Designing a minibinder against an AraC/XylS-type helix-turn-helix protein

The target is an HTH araC/xylS-type domain-containing protein from Planctomycetota, and the sequence here may be just one domain of it. The site spans its extended N-terminal segment and the neighbouring helices.

Target sequence: MYDLPKIFMDSDNNHITDIVVARALEYIRSNVRKPIQVSEIAEFVSVSRRELERRFKKTLQSSIHQEIKIARVHLIKRMLLETPDSVSEIAVKLGFLENHIARYFRDVEGISPVEYRRKNLCAV

Starting minibinder, 87 residues: MEELAGLARLSPEERERYRKNGSIFLAYSPATKNHLVLVLRTPDGEYHIFRLRPGISAEEAERFLARVARDDELFRAFLRELERLMQ

All structures and binding outcomes here are computed predictions, not laboratory measurements. Substitutions are always in the binder, and each mutant is compared with the parent, the best design up to that point.

1. Does Leu38Met favour or disfavour binding to the target? Result: It does neither in the prediction, and the parent is kept. Leu38, on the binder's second strand, packs against target Phe8, whereas methionine only grazes target Met9. Nearby contacts reshuffle, with binder Phe50 moving from Phe8 to Met9, so gains and losses may cancel.

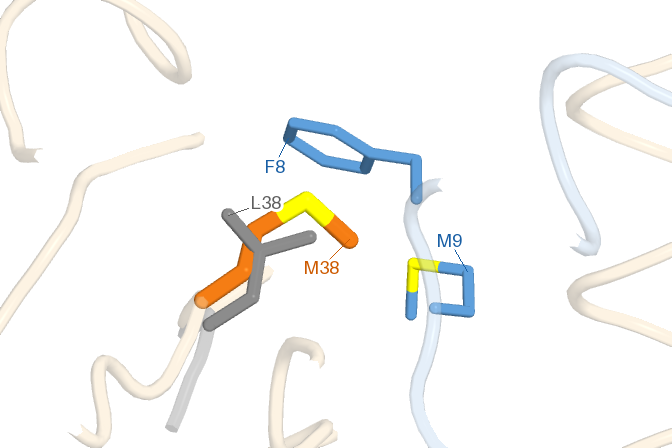
Leu38Met beside target Phe8 and Met9, with the old side chain gray, the new one orange and target residues blue. Throughout, dashed lines are the polar contacts of just the one model drawn; the text goes by what most predictions agree on, which may be fewer bonds.

2. What is the likely effect of Gly22Lys + Phe50Tyr + Leu74Phe? Result: Likely a large loss in binding, so the parent stays. In the parent, loop residue Gly22 lies at the edge of target Glu26 and Arg29, Phe50 on the third strand packs against target Phe8 and His15, and Leu74 on the fourth helix meets target Leu4. The mutant has no reliable pose. All three side chains grow, so crowding is plausible, but none can be singled out.

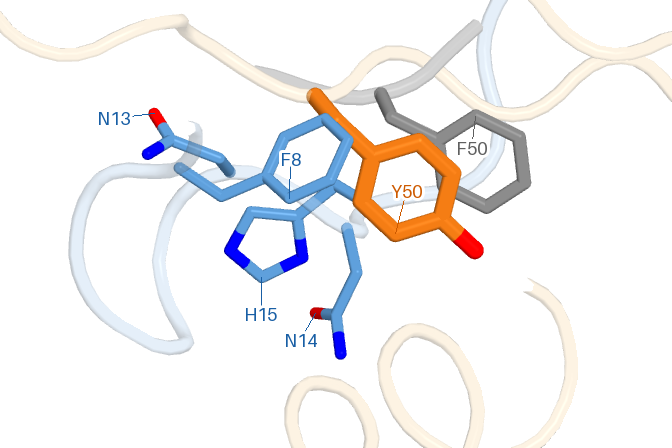
Phe50Tyr with target Phe8, Asn13, Asn14 and His15.

3. Is the Tyr28Asn mutant a tighter or a looser binder than the parent? Result: Much looser, by prediction, and it is dropped. The loop tyrosine rests on target Ile70, while the small, polar asparagine only brushes Ile70, Leu60 and Glu67. Binder Phe50 and Leu82 also lose target Phe8, and new contacts elsewhere do not compensate. This suggests that position 28 needs a nonpolar surface to offer the target helix.

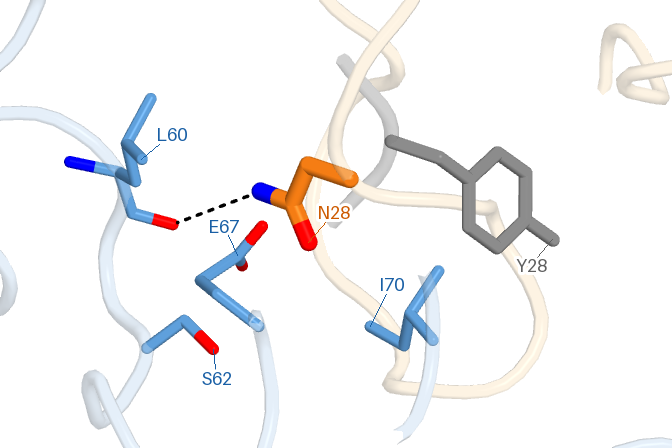
Tyr28Asn with target Leu60, Ser62, Glu67 and Ile70.

4. Does Asn21Ala + Phe50His favour or disfavour binding? Result: It strongly disfavours predicted binding, and the parent stands. Asn21, in the second helix, has no lasting target contact, whereas Phe50 lies against target Phe8 and His15. No dependable complex emerges. The more polar histidine ring is the natural suspect, although Asn21 could matter to the binder's fold.

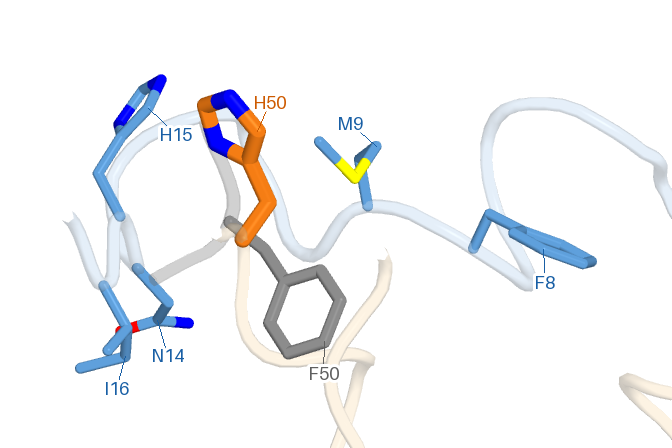
Phe50His with target Phe8, Met9, Asn14, His15 and Ile16.

5. What is the likely effect of Tyr28Pro + Leu85Gln? Result: Likely a gain in binding, and this mutant becomes the parent. Pro28 keeps the contact with target Ile70 and adds Ala71, offering a nonpolar ring that may also stiffen the loop. On the fourth helix, Gln85 packs against target Phe8 as leucine did, and its amide adds a hydrogen bond to target Asn14. Either substitution, or both, could account for the gain.

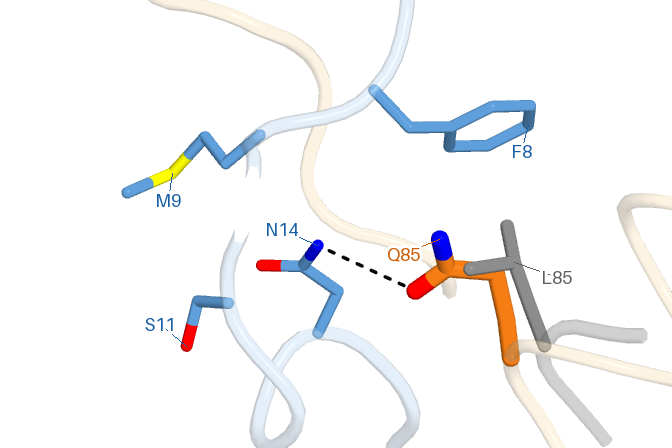
Leu85Gln with target Phe8, Met9, Ser11 and Asn14.

6. Does Ala27Asp + Gln85Phe make a tighter or a looser binder? Result: A far looser one in the model, so neither substitution is kept. Ala27, on the first strand, packs against target Leu25, and aspartate would put a charge against that hydrophobic side chain. Phenylalanine cannot make Gln85's hydrogen bond to target Asn14. With no trustworthy pose, both explanations remain inferences.

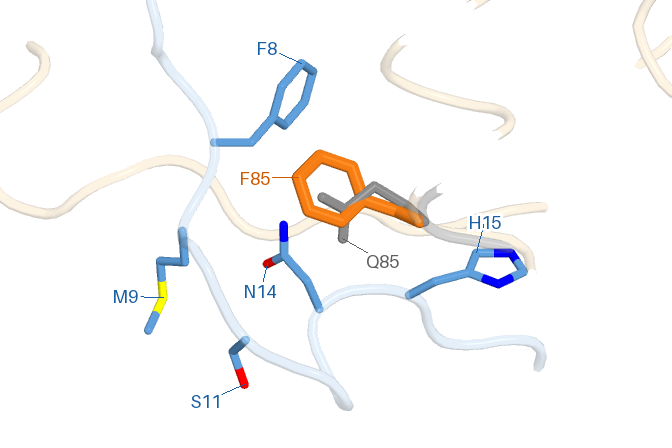
Gln85Phe with target Phe8, Met9, Ser11, Asn14 and His15.

7. Does Pro28Arg + Gln85Leu favour or disfavour binding? Result: It is predicted to disfavour binding strongly, and the parent is retained. A long, charged side chain replaces the proline that sits on target Ile70 and Ala71, and position 85 gives up its amide. The complex can no longer be modelled reliably. Leucine at 85 was compatible with a bound pose in the starting design, so suspicion falls more on the arginine.

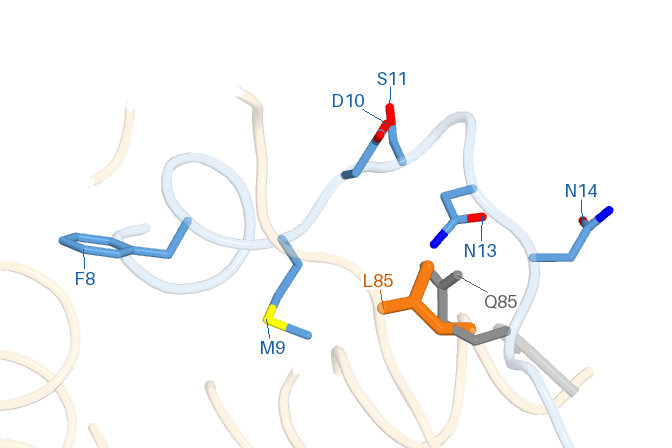
Gln85Leu with target Phe8, Met9, Asp10 and Asn14.

8. What is the likely effect of Phe64Pro + Gln85Tyr? Result: Likely a large loss in binding, and the mutant is set aside. Phe64, in the third helix, covers target Leu4, Pro5 and Ile7. Proline removes that aromatic surface and may break the helix, while tyrosine may be too bulky for Gln85's place by target Phe8 and Asn14. No clear pose is available to separate these effects.

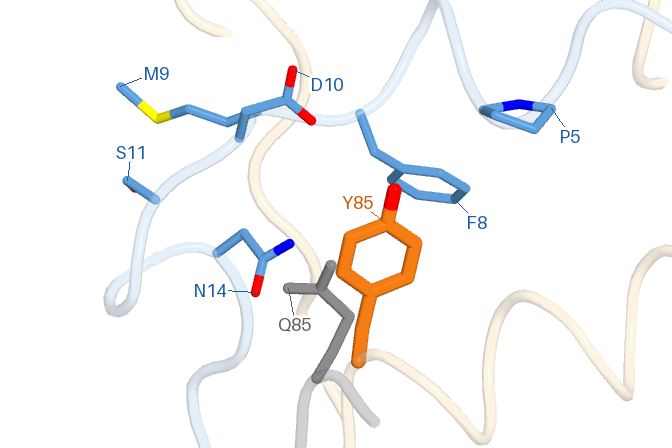
Gln85Tyr with target Pro5, Phe8, Met9 and Asn14.

9. Relative to the parent, is His48Ser + Met86Asn tighter or looser? Result: Predicted to be much looser, so the parent remains. His48 on the third strand and Met86 on the fourth helix both pack against target His15, and His48 also hydrogen-bonds to it. The mutant's placement is uncertain, but two shorter, polar side chains probably leave that ring poorly supported.

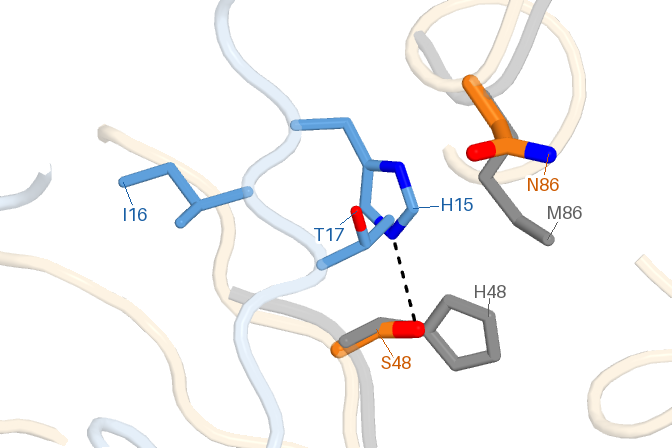
His48Ser + Met86Asn with target His15, Ile16 and Thr17.

10. Does Tyr47Pro + Asp71Ser + Glu81Leu favour or disfavour binding? Result: It markedly disfavours modelled binding and is not carried forward. Tyr47, on the third strand, lies across target Ile19, Ala22, Arg23 and Glu26 and hydrogen-bonds to Glu26. Proline reaches only the first two. Leu81, on the fourth helix, keeps target Phe8 but loses Leu4, and loop position 71 has no stable contact either way. Losing the tyrosine is a plausible cause, though it is not tested alone.

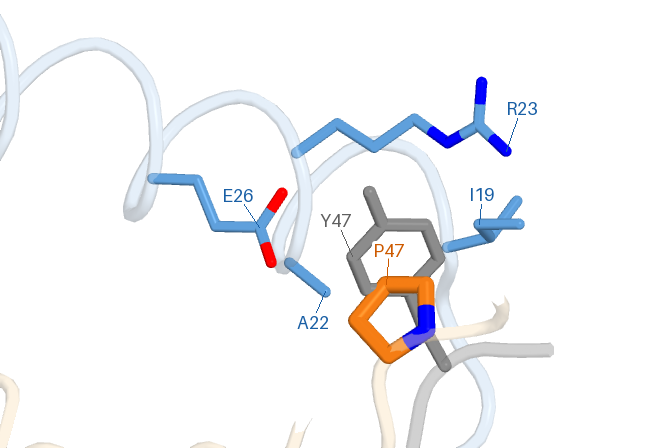
Tyr47Pro with target Ile19, Ala22, Arg23 and Glu26.

11. What is the likely effect of Phe25Tyr? Result: Likely a large loss in binding, leaving the parent in place. Phe25, on the first strand, packs against target Leu25, Glu26 and Arg29. One added hydroxyl is enough to leave the mutant without a credible pose. The ring may sit too snugly to admit an extra atom, or the hydroxyl may be buried without a partner.

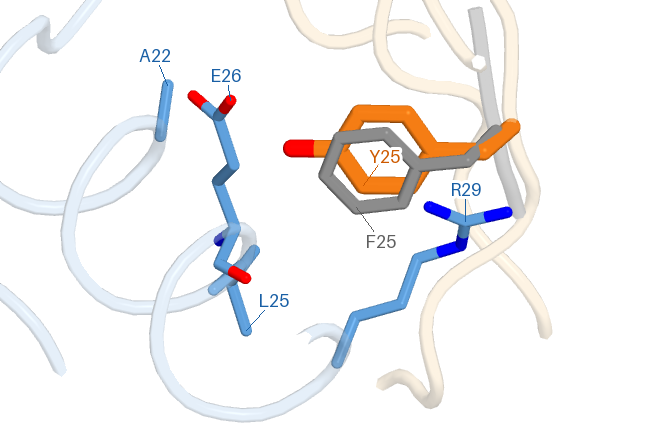
Phe25Tyr with target Ala22, Leu25, Glu26 and Arg29.

12. Is the Ser29His mutant tighter or looser than the parent? Result: Far looser in the prediction, and it is discarded. The loop serine only skims target Leu60 and Glu67. Histidine packs against Leu60, while binder Arg51 loses a hydrogen bond to the backbone of target Asn13. These small changes do not explain so large a loss.

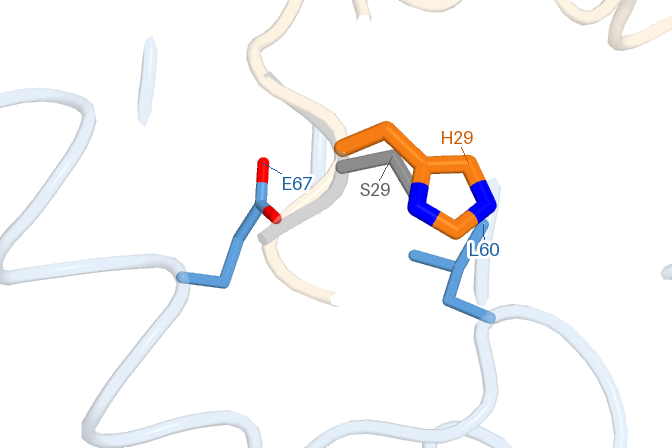
Ser29His with target Leu60 and Glu67.

13. Does Ala31Pro + Thr32Glu + Lys33Arg favour or disfavour binding? Result: It favours predicted binding, and all three substitutions enter the parent. These loop positions previously made little or no target contact. Now Pro31 packs against target Ile70, Glu32 against target Ser62 and Gln66, and Arg33 against target Leu60, with a salt bridge to target Glu67. Binder Pro28 and Glu62 also reach target His74. The loop appears to settle onto the target as a unit.

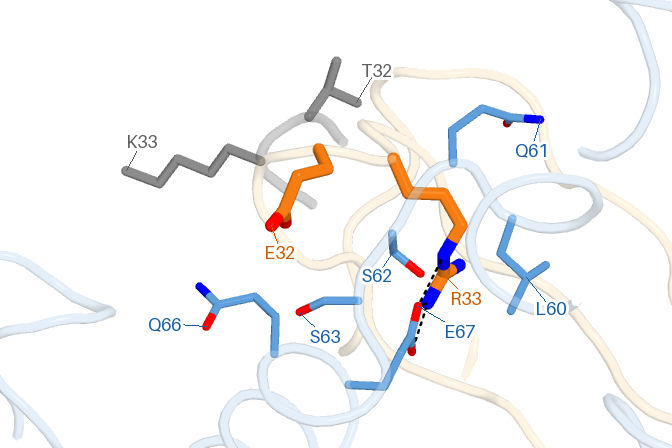
Thr32Glu + Lys33Arg, with the old binder laid onto the new pose, beside target Leu60, Ser62, Gln66 and Glu67.

14. What is the likely effect of Glu32Thr? Result: Likely a large loss in binding, so Glu32 stays. This reversal isolates one of the preceding substitutions. The shorter threonine loses target Ser62 and Gln66, and target Glu67 loses both its contact with binder Pro30 and its salt bridge to Arg33. Glutamate therefore matters in this loop, perhaps by positioning its neighbours.

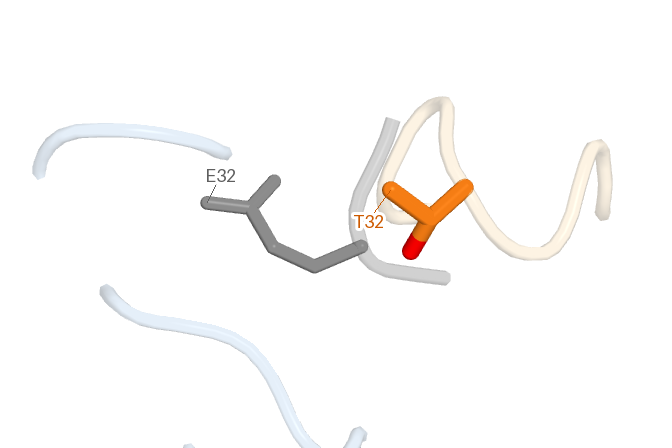
Glu32Thr, with the old binder laid onto the new pose and no target residue close enough to be drawn.

15. Does Lys20Ala + His35Arg make a tighter or a looser binder? Result: Tighter, as modelled, and it becomes the parent. Loop residue His35 hardly reaches target Gln61, whereas the longer, positively charged arginine forms a salt bridge with target Asp12 and a hydrogen bond to Asn14. Ala20, in the second helix, just touches target Arg29, and removing the lysine may ease charge repulsion there. Some contacts go, including binder Pro31 on target Ile70, and the credit cannot be divided between the two substitutions.

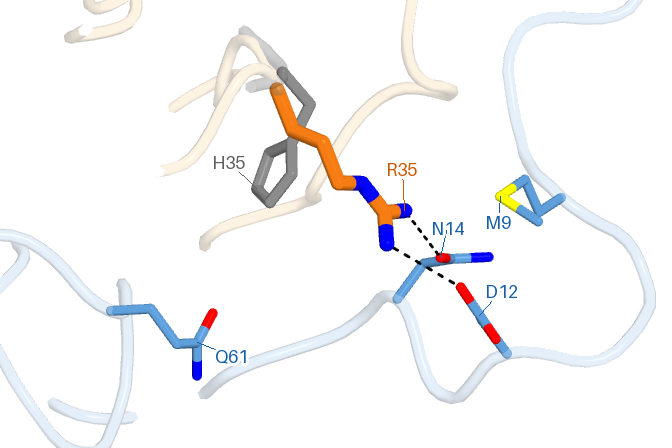
His35Arg with target Met9, Asp12, Asn14 and Gln61.

16. Does Leu36Ser favour or disfavour binding? Result: It favours binding in the prediction and is carried forward. Neither side chain at this loop position makes steady target contact. However, binder Arg33 and Asn34 gain hydrogen bonds to the backbones of target Asp107 and Gln61 respectively, and binder Glu59 gains a salt bridge to target Lys77. The effect seems indirect, with the smaller serine perhaps letting the loop rearrange.

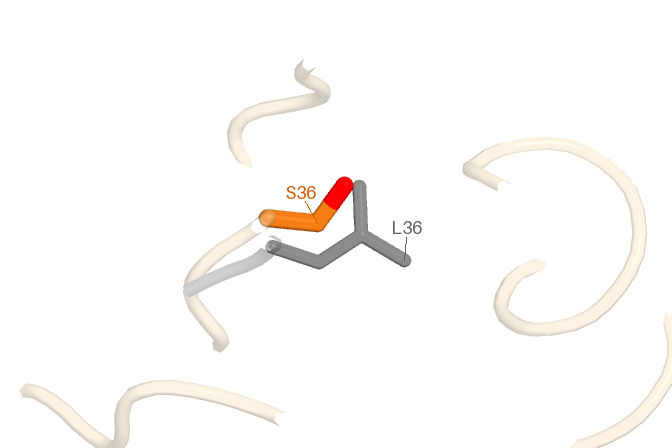
Leu36Ser, with no target residue close enough to be drawn.

17. What is the likely effect of Asn34Tyr + Phe50Pro + Leu82Ala? Result: Likely a large loss in binding, and the parent is kept. Loop residue Asn34 hydrogen-bonds to the backbone of target Leu60 and Gln61, while Phe50 and Leu82 both pack against target Phe8. No convincing pose is found. The mutant removes the amide, thins the cover over Phe8 and puts proline into a strand, any of which could be responsible.

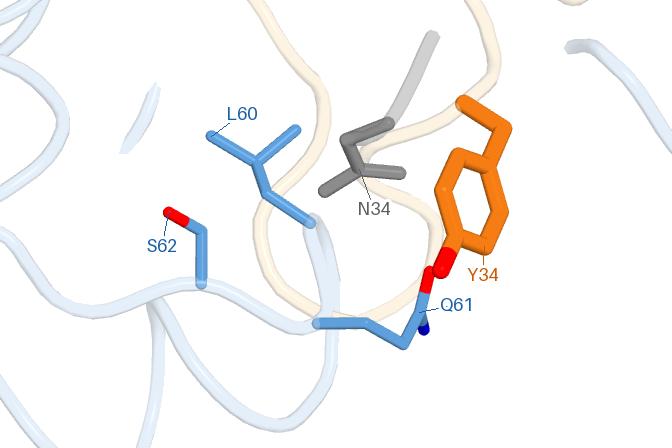
Asn34Tyr, with the mutant laid onto the earlier design's pose, beside target Leu60, Gln61 and Ser62.

The best design overall is mutant 16, which carries Lys20Ala + Tyr28Pro + Ala31Pro + Thr32Glu + Lys33Arg + His35Arg + Leu36Ser + Leu85Gln. It is predicted to bind far better than the starting design, with a confidently modelled interface.

Final sequence: MEELAGLARLSPEERERYRANGSIFLAPSPPERNRSVLVLRTPDGEYHIFRLRPGISAEEAERFLARVARDDELFRAFLRELERQMQ

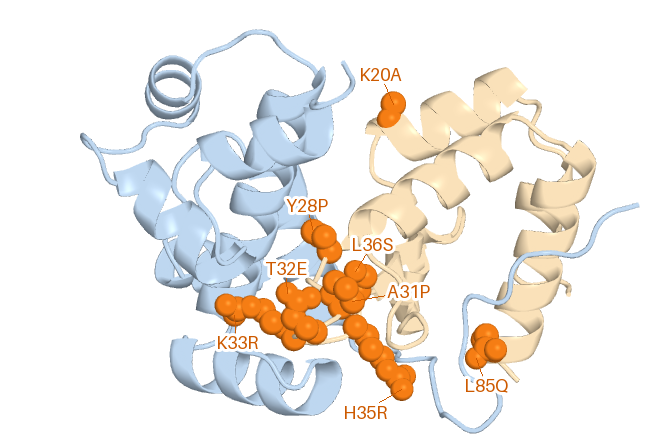
The whole final complex, with the target pale blue, the binder pale orange and side chains that differ from the start as orange spheres.

What does this target want from a binder? The predictions favour hydrophobic cover for target Leu4, Ile7 and Phe8, supplied by binder Phe50, Phe64, Leu74, Phe78 and Leu82. Binder Ile49, Arg51 and Arg53 pair backbone to backbone with the target's N-terminal segment, and His48 and Met86 flank target His15. Against the target helix bearing Leu25 and Glu26, the favoured binder residues are phenylalanine at 25, a small nonpolar residue at 27 and tyrosine at 47, with Arg41 pairing with Glu26.

Around this core, the predictions favour proline at binder position 28, glutamate at 32 and a small serine at 36, the last two apparently shaping the loop. They also favour polar side chains long enough to find partners: binder Arg35 for target Asp12 and Asn14, and binder Gln85 for Asn14, though neither is tested alone.

The substitutions to avoid, each predicted to be costly by itself, are tyrosine at 25, asparagine at 28, histidine at 29 and threonine at 32. Combined mutants also argue, less firmly, against replacing Phe50, putting charge at 27 or 28, placing aromatic rings at 85, shortening the side chains around target His15, or introducing proline into the binder's contacting strands and helices.